The target is an NlpC/P60 domain-containing protein from Betaproteobacteria.

Target sequence: MAETLIARSVTSERSNTQGKECTVGRYLSEAEGWKIVEVAATWEGTPYQMVGARSEKGIVGDCSGTTFKIYTEAGFPYGYRMTADFVAYVTETNRFREIDPATQPMQAGDVLFWTGHMAIFAPFPEGHPKRETGVMKAGKAIQNNMYTAFNAKRNVPYGPYNIATFRGDKYRVFRYFFLPGEAGCK

Starting minibinder: MAVEFTEDQVEQMAPDYLRFARRSGLTDPEAAARAFLRAGADVKGYTPAELDDATRSFVRLLRRLQ

The two are predicted to dock like this:
């Protein structure tokens, strides 16, 4: 009967995903990263509030919660962690892998991680409507290159911002990694 | 070199720190701050003395924001 064949088929597909489509995993592609940035753009204007995984587009969100929800909505789910737990999480699960910008270019969608904050890298190309802030500093145009829930201060909502004017301290870069056997690992 | 934060940096870290500290159960501000900073982006580059300096700087600035 069709039910029996479907059950065998489902069981076979689950047992076959463990190494047939992608045996070593793979990084998020640049095109996939731009899908994440496109979802981030739909969150613009979301008011800041520390609610973590309960962040909700257009209503409230914090840096880790908005990143989590945006990634999930874009099709790249992971386990929610606040900033203080994120590095341990990615180390333990391999859900993201660290990128060294000195040897490997940053890519749209990469997670930018500071002490106590995170953001989504958004390297808008020349001519992109989100690139220009209209702000000049020391004779240079300040250009947007990330999305984040800016901070807890009033009236600074989710949106595109400039990395260097946000935080001058060091940040680490993490790229989503598809695990062996996952549907997206192809 | 001594690690020093700005007030703006600490204001931006404060919501995450407070959530972390509340969940951790650590009541000593320096213990909570040290644990929080060990999860930070630059912890791998800190010497023990630098982590001590960073912790003291962070706690001092948090108190000023109260």
């Amino acid at each position: 009967m069709a039910e029996t064949l479907i059950a065998r088929s489902v069981t076979s597909e689950r047992s076959n995903t463990q190494g047939k489509e992608c045996t070593v995993g793979r990084y998020l592609s640049e095109a996939e990263g731009w899908k994440i940035v496109e979802v981030a753009a739909t969150w613009e204007g979301t008011p800041y509030q520390m609610v973590g995984a309960r962040s909700e587009k257009g209503i409230v969100g914090d840096c880790s919660g908005t990143t989590f929800k945006i990634y999930t909505e874009a099709g790249f789910p992971y386990g929610y962690r606040m900033t203080a737990d994120f590095v341990a999480y990615v180390t333990e699960t391999n859900r993201f892998r660290e990128i060294d910008p000195a040897t490997q270019p940053m890519q749209a969608g990469d997670v930018l991680f500071w002490t106590g904050h995170m953001a989504i890298f958004a390297p808008f190309p020349e001519g992109h409507p989100k690139r220009e802030t209209g702000v000049m500093k020391a004779g240079k145009a300040i250009q947007n290159n990330m999305y984040t829930a800016f901070n807890a201060k009033r009236n600074v909502p989710y949106g595109p911002y400039n990395i260097a004017t946000f935080r001058g301290d060091k940040y680490r870069v993490f790229r989503y990694f598809f695990l062996p056997g996952e549907a997206g690992c192809k | 070199m001594a690690v020093e934060f700005t007030e703006d940096q600490v204001e931006q870290m404060a919501p995450d720190y407070l959530r972390f500290a509340r969940r951790s159960g650590l009541t000593d501000p320096e213990a909570a701050a040290r644990a929080f900073l060990r999860a930070g982006a630059d912890v791998k580059g800190y010497t023990p003395a630098e982590l001590d300096d960073a912790t003291r700087s962070f706690v001092r600035l948090l108190r000023r924001l109260q």

All structures and binding outcomes here are computed predictions, not measurements.

## Design 1: F36W/A39E/G40Q

F36W/A39E/G40Q makes predicted binding much weaker. In the starting binder, F36 on helix 2 rests against target A84, T115 and G116, A39 also meets A84, and loop residue G40 grazes target F113, T115 and R172. The variant has no reliable docked position. All three side chains grow, so crowding is plausible, but no single change can be blamed.

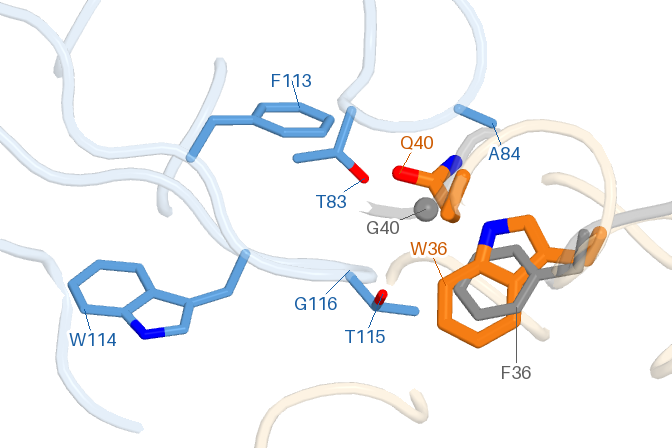
F36W and G40Q near target A84, F113 and T115, with old side chains gray, new ones orange and target residues blue. Here and below, any dashes link polar atoms that lie close in one sampled model; some don't hold up in repeat predictions, and the text doesn't count them.

## Design 2: F58L

In the F58L variant, the binder's modelled hold on the target is far weaker. Neither side chain at this helix 3 position keeps contact with the target, so contacts do not explain the loss. The phenylalanine may support the binder's own fold.

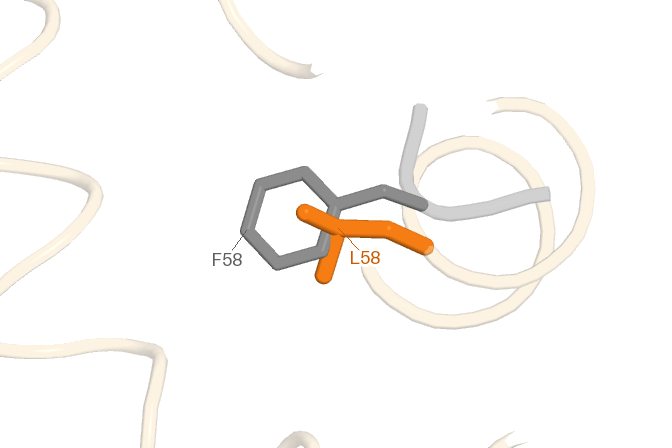
F58L, with no target residue close enough to show.

## Design 3: M13Y

M13Y is predicted to lower affinity sharply. M13 on helix 1 lies against target T115 and R167, whereas the tyrosine variant cannot be placed with confidence. A flexible methionine probably fits where a rigid ring does not.

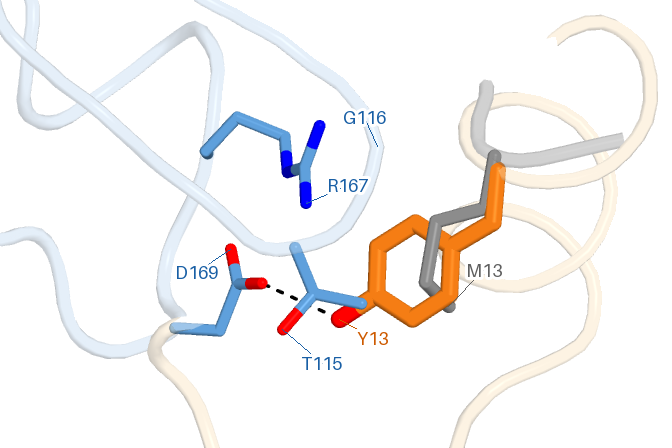
M13Y beside target T115, G116 and R167.

## Design 4: D16T/D42Y

Predicted binding after D16T/D42Y is greatly reduced. D16 on helix 1 hydrogen-bonds to target T83 and touches M50 and G116, while loop residue D42 only brushes target T115 and K170. No dependable complex emerges. Losing the aspartate's hydrogen bond is a possible cause, though the added tyrosine may also matter.

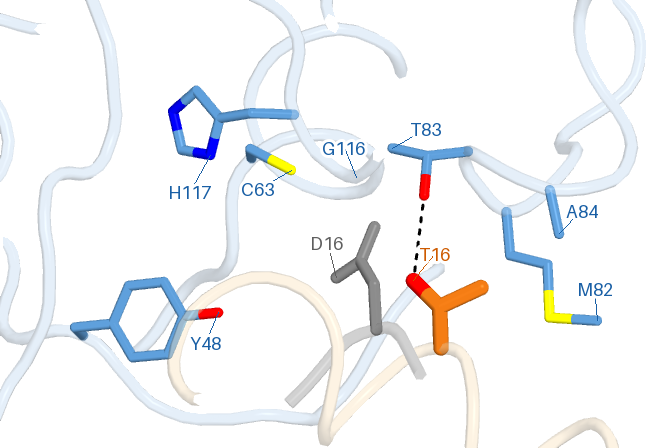
D16T near target T83, G116 and H117.

## Design 5: R19E/A41R

Introducing R19E/A41R greatly decreases computed affinity, leaving the binding mode uncertain. R19 on helix 1 lies along target M50 and M82 and hydrogen-bonds to Y80. Loop residue A41 nestles against target F113, W114 and R172, its backbone bonded to T115. One change shortens a side chain and reverses its charge, and the other brings bulk and positive charge near a target arginine. Either could be disruptive.

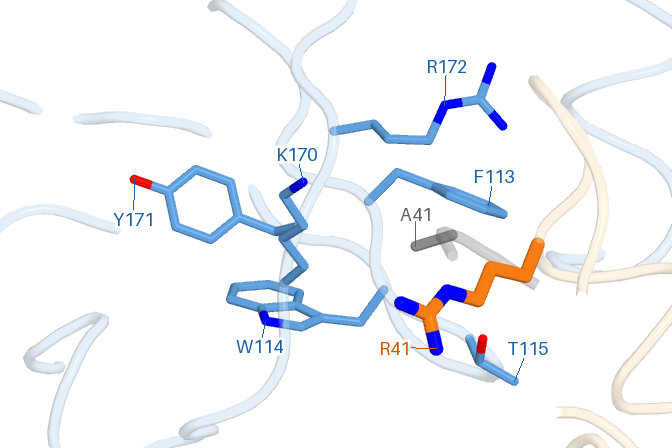
A41R among target F113, W114 and R172.

## Design 6: D42S

The next change is D42S, and the predicted outcome is an improvement. Where aspartate hardly reached the target, serine hydrogen-bonds to target T115 and D169, and its backbone also bonds to T115. Binder K44 gains contact with target R172. A small, neutral hydroxyl may help this loop settle beside the acidic D169. This design becomes the parent sequence.

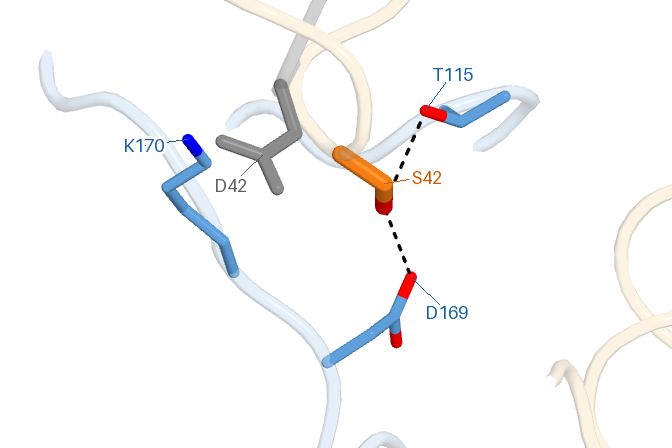
D42S beside target T115, D169 and K170.

## Design 7: E11R/Q12Y/D16Y

E11R/Q12Y/D16Y makes modelled binding much weaker, with no credible docking. In the parent's helix 1, E11 forms a salt bridge with target K153, Q12 touches target F166, and D16 bonds to target T83. Arginine could repel the lysine and the two rings could crowd the helix face, but these effects cannot be separated.

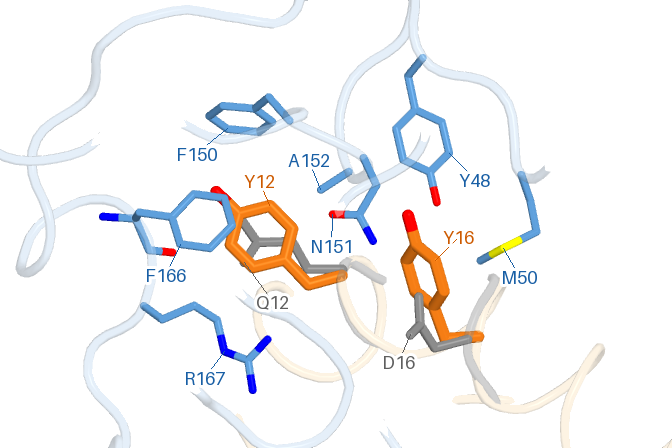
D16Y and Q12Y laid onto the parent's pose, near target Y48, M50 and F166.

## Design 8: F36Y

With F36Y, the binder's predicted hold is weaker. The ring trades target T115 and G116 for A84. Binder S42 gains contacts with target W114 and the backbone of T115 and K170, but binder A41 loses target F113, W114 and its backbone bond to T115. The added hydroxyl seems to unseat the neighboring loop.

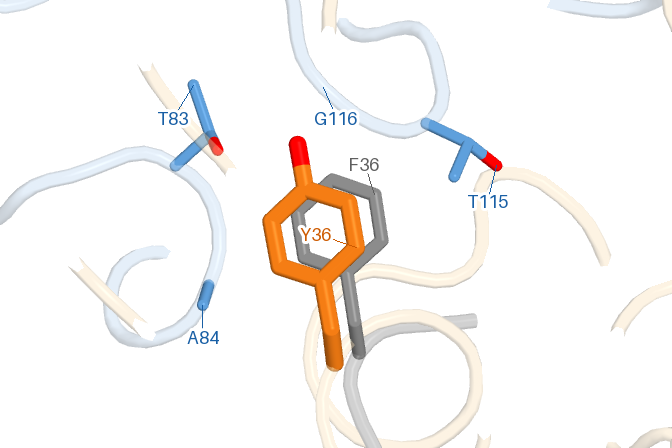
F36Y near target A84, T115 and G116.

## Design 9: F36Y/S42D

F36Y/S42D is predicted to lower affinity. Y36 only skims target A84 and G116. D42 gives up serine's hydrogen bonds for a salt bridge with target K170. Binder R19 gains a salt bridge with target D62, while binder K44 leaves target R172. The new charge pairs evidently do not rescue the tyrosine variant.

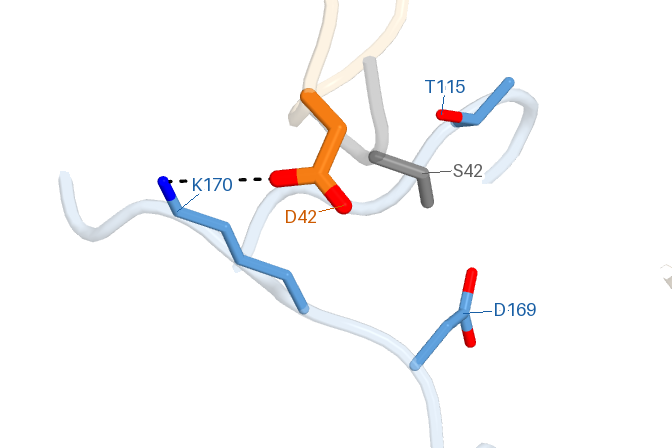
S42D beside target T115, D169 and K170.

## Design 10: Q12F/D16S/G40Q

Computed binding after Q12F/D16S/G40Q falls steeply, and no trustworthy arrangement is found. Phenylalanine might seem a good partner for target F166, which Q12 touches. However, the design also removes the aspartate bonded to target T83 and enlarges the glycine beside target F113 and T115, so the cause stays open.

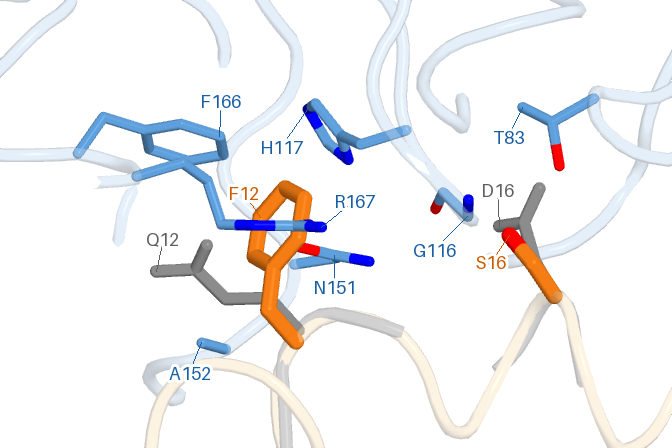
Q12F and D16S laid onto the parent's pose, near target T83, H117 and F166.

## Design 11: F20Y/Y46W

Introducing F20Y/Y46W increases predicted affinity. On helix 1, Y20 keeps phenylalanine's contact with target A84 and adds M82. Loop position 46 has no lasting target contact with either ring. Binder E11 loses its salt bridge to target K153, and binder S42 its bond to target D169. Broader packing at position 20 may help, though an indirect effect of W46 is also possible. Both changes enter the parent sequence.

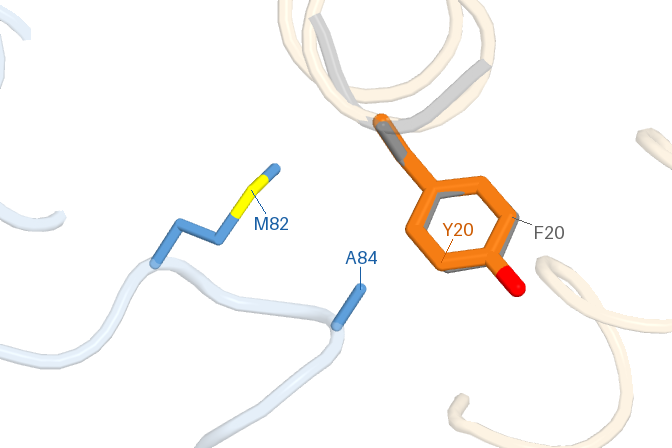
F20Y beside target M82 and A84.

## Design 12: Q9E/Q12Y/D16Y

The changes are Q9E/Q12Y/D16Y, and the predicted outcome is a large decline, without a well-defined complex. In the parent, Q9 on helix 1 touches target D169, which glutamate could repel. Q12 now hydrogen-bonds to target H117 and R167, and D16 still bonds to target T83. As in design 7, the paired tyrosines may be too bulky for these polar sites.

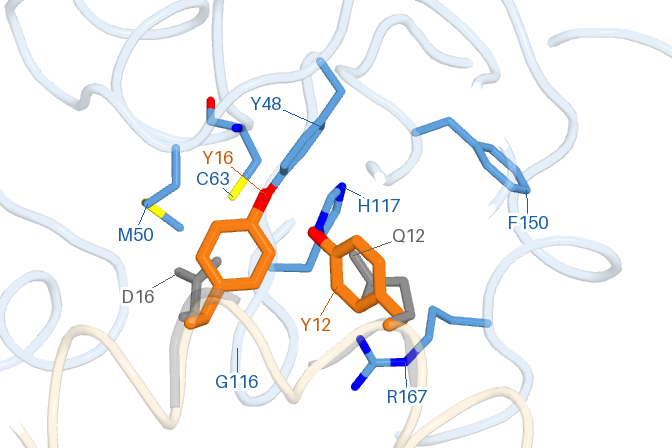
Q12Y and D16Y laid onto the parent's pose, near target Y48, H117 and R167.

## Design 13: Q12N/S42D/K44V

Q12N/S42D/K44V makes predicted binding stronger. The shorter N12 loses the hydrogen bond to target H117 but keeps the one to R167, and fits against H117, F166 and R167. D42 retains the bonds to target T115 and adds one to the backbone of K170, despite lying near the like-charged D169.

V44 keeps its backbone bond to target K170 and its packing on R172. It gives up lysine's salt bridge with target E98 but removes a positive charge beside R172, which may be a useful trade. Binder E11 pairs with target K153 again. No change earns the credit alone, and all three enter the parent sequence.

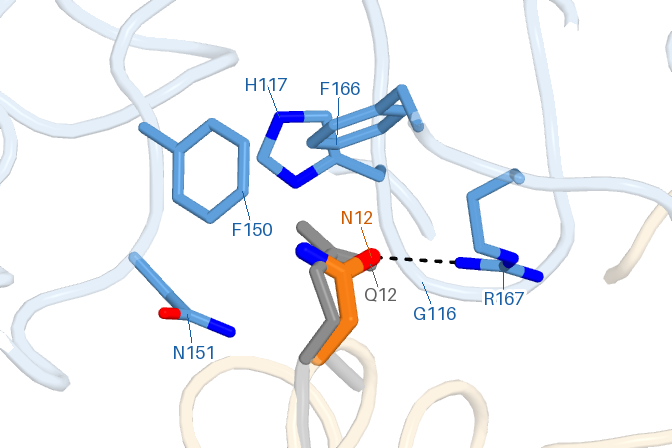
Q12N among target H117, F166 and R167.

## Design 14: D8G/A39E

In the D8G/A39E variant, the modelled hold is far weaker and the binder shifts. Position 8 on helix 1 makes only glancing contact before and after, while position 39 moves from target A84 to T115. Binder Q9 loses target D169, and binder E11 loses target K153. Glycine may loosen the helix, or glutamate may not fit where alanine did.

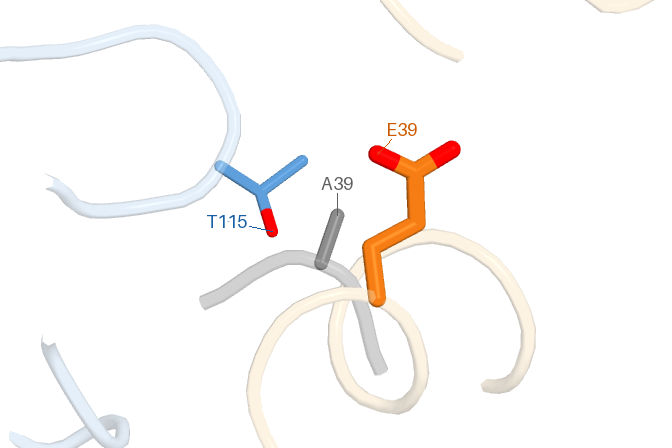
A39E beside target T115, with the old binder laid onto the new pose.

## Design 15: A41V

A41V is predicted to lower affinity greatly. Valine keeps target F113, W114, R172 and the backbone bond to T115, but loses Y171. Binder D42 loses target D169 and K170, and binder M13 loses target R167, although binder Q9 and P15 gain contacts with target D169 and M50, respectively. Even two extra methyl groups appear to disturb the loop's seating.

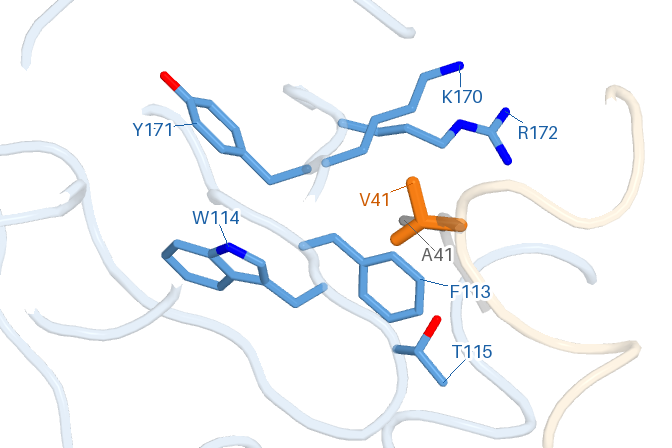
A41V among target F113, W114, Y171 and R172.

## Design 16: R19L/A41Y/V44W

Predicted binding after R19L/A41Y/V44W is much reduced, and the binder's placement is unresolved. Leucine cannot reproduce R19's hydrogen bond to target Y80, and large rings replace two small side chains that sit against target R172. Since valine already seems too large at position 41, tyrosine there is a likely contributor.

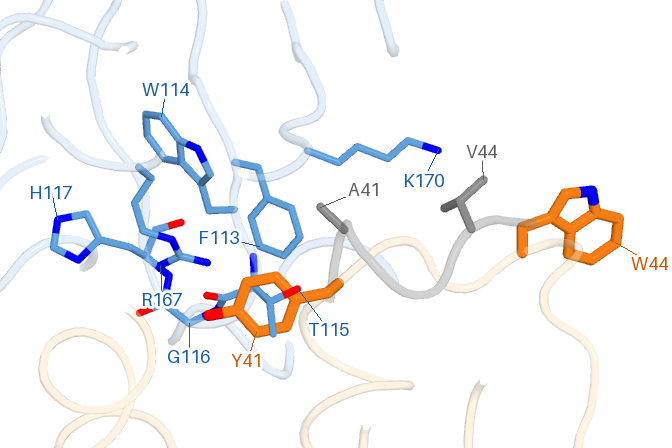
A41Y and V44W laid onto the parent's pose, near target F113, W114 and K170.

## Design 17: M13F

Introducing M13F greatly decreases computed affinity. The binder docks differently, with position 13 leaving target T115 and R167 for M50, V51, G52 and M82. Together with M13Y, this suggests that the original site accommodates an aromatic ring poorly, with or without a hydroxyl.

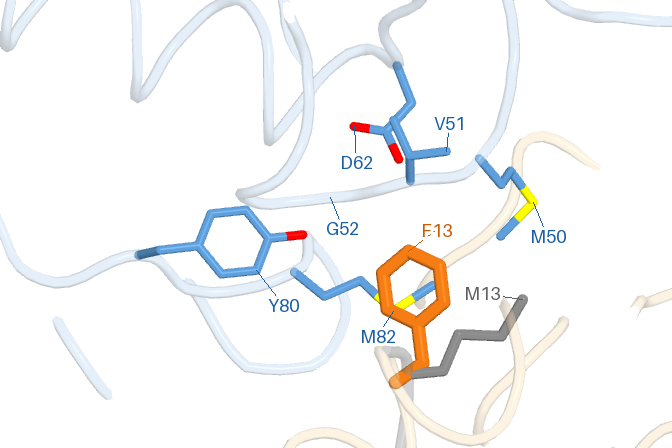
M13F near target M50, V51, G52 and M82, with the old binder laid onto the new pose.

## The resulting binder

Design 13 is the best overall, with a confidently modelled interface and far better predicted binding than the start. It carries Q12N/F20Y/K44V/Y46W, with position 42 back to aspartate.

Final sequence: MAVEFTEDQVENMAPDYLRYARRSGLTDPEAAARAFLRAGADVVGWTPAELDDATRSFVRLLRRLQ

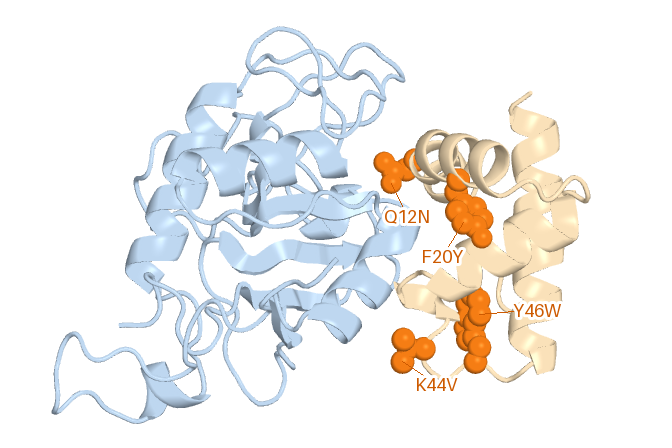
The final complex, with the target pale blue, the binder pale orange and side chains that differ from the start as orange spheres.

## What the target wants

On binder helix 1, the predictions favor an acidic E11 facing target K153, a compact amide at 12 by target R167, and a flexible M13 against target T115 and R167. They also favor keeping D16 bonded to target T83, R19 to target Y80 and R23 paired with target D85, with an aromatic residue at 20 over target A84.

On binder helix 2 and the following loop, they favor phenylalanine at 36 and small residues at 39 to 41, especially A41 against target F113 and W114. Position 42 suits a short hydrogen-bonding side chain near target T115, serine or aspartate depending on context. An uncharged valine at 44 suits target R172.

The clearest things to avoid are aromatic rings at 13, tyrosine at 36, extra bulk at 41 and leucine at 58, even though that position is outside the interface. Replacing D16, R19, A39 or G40, or placing a ring at 12, also accompanies large predicted losses, but each was tried only alongside other changes.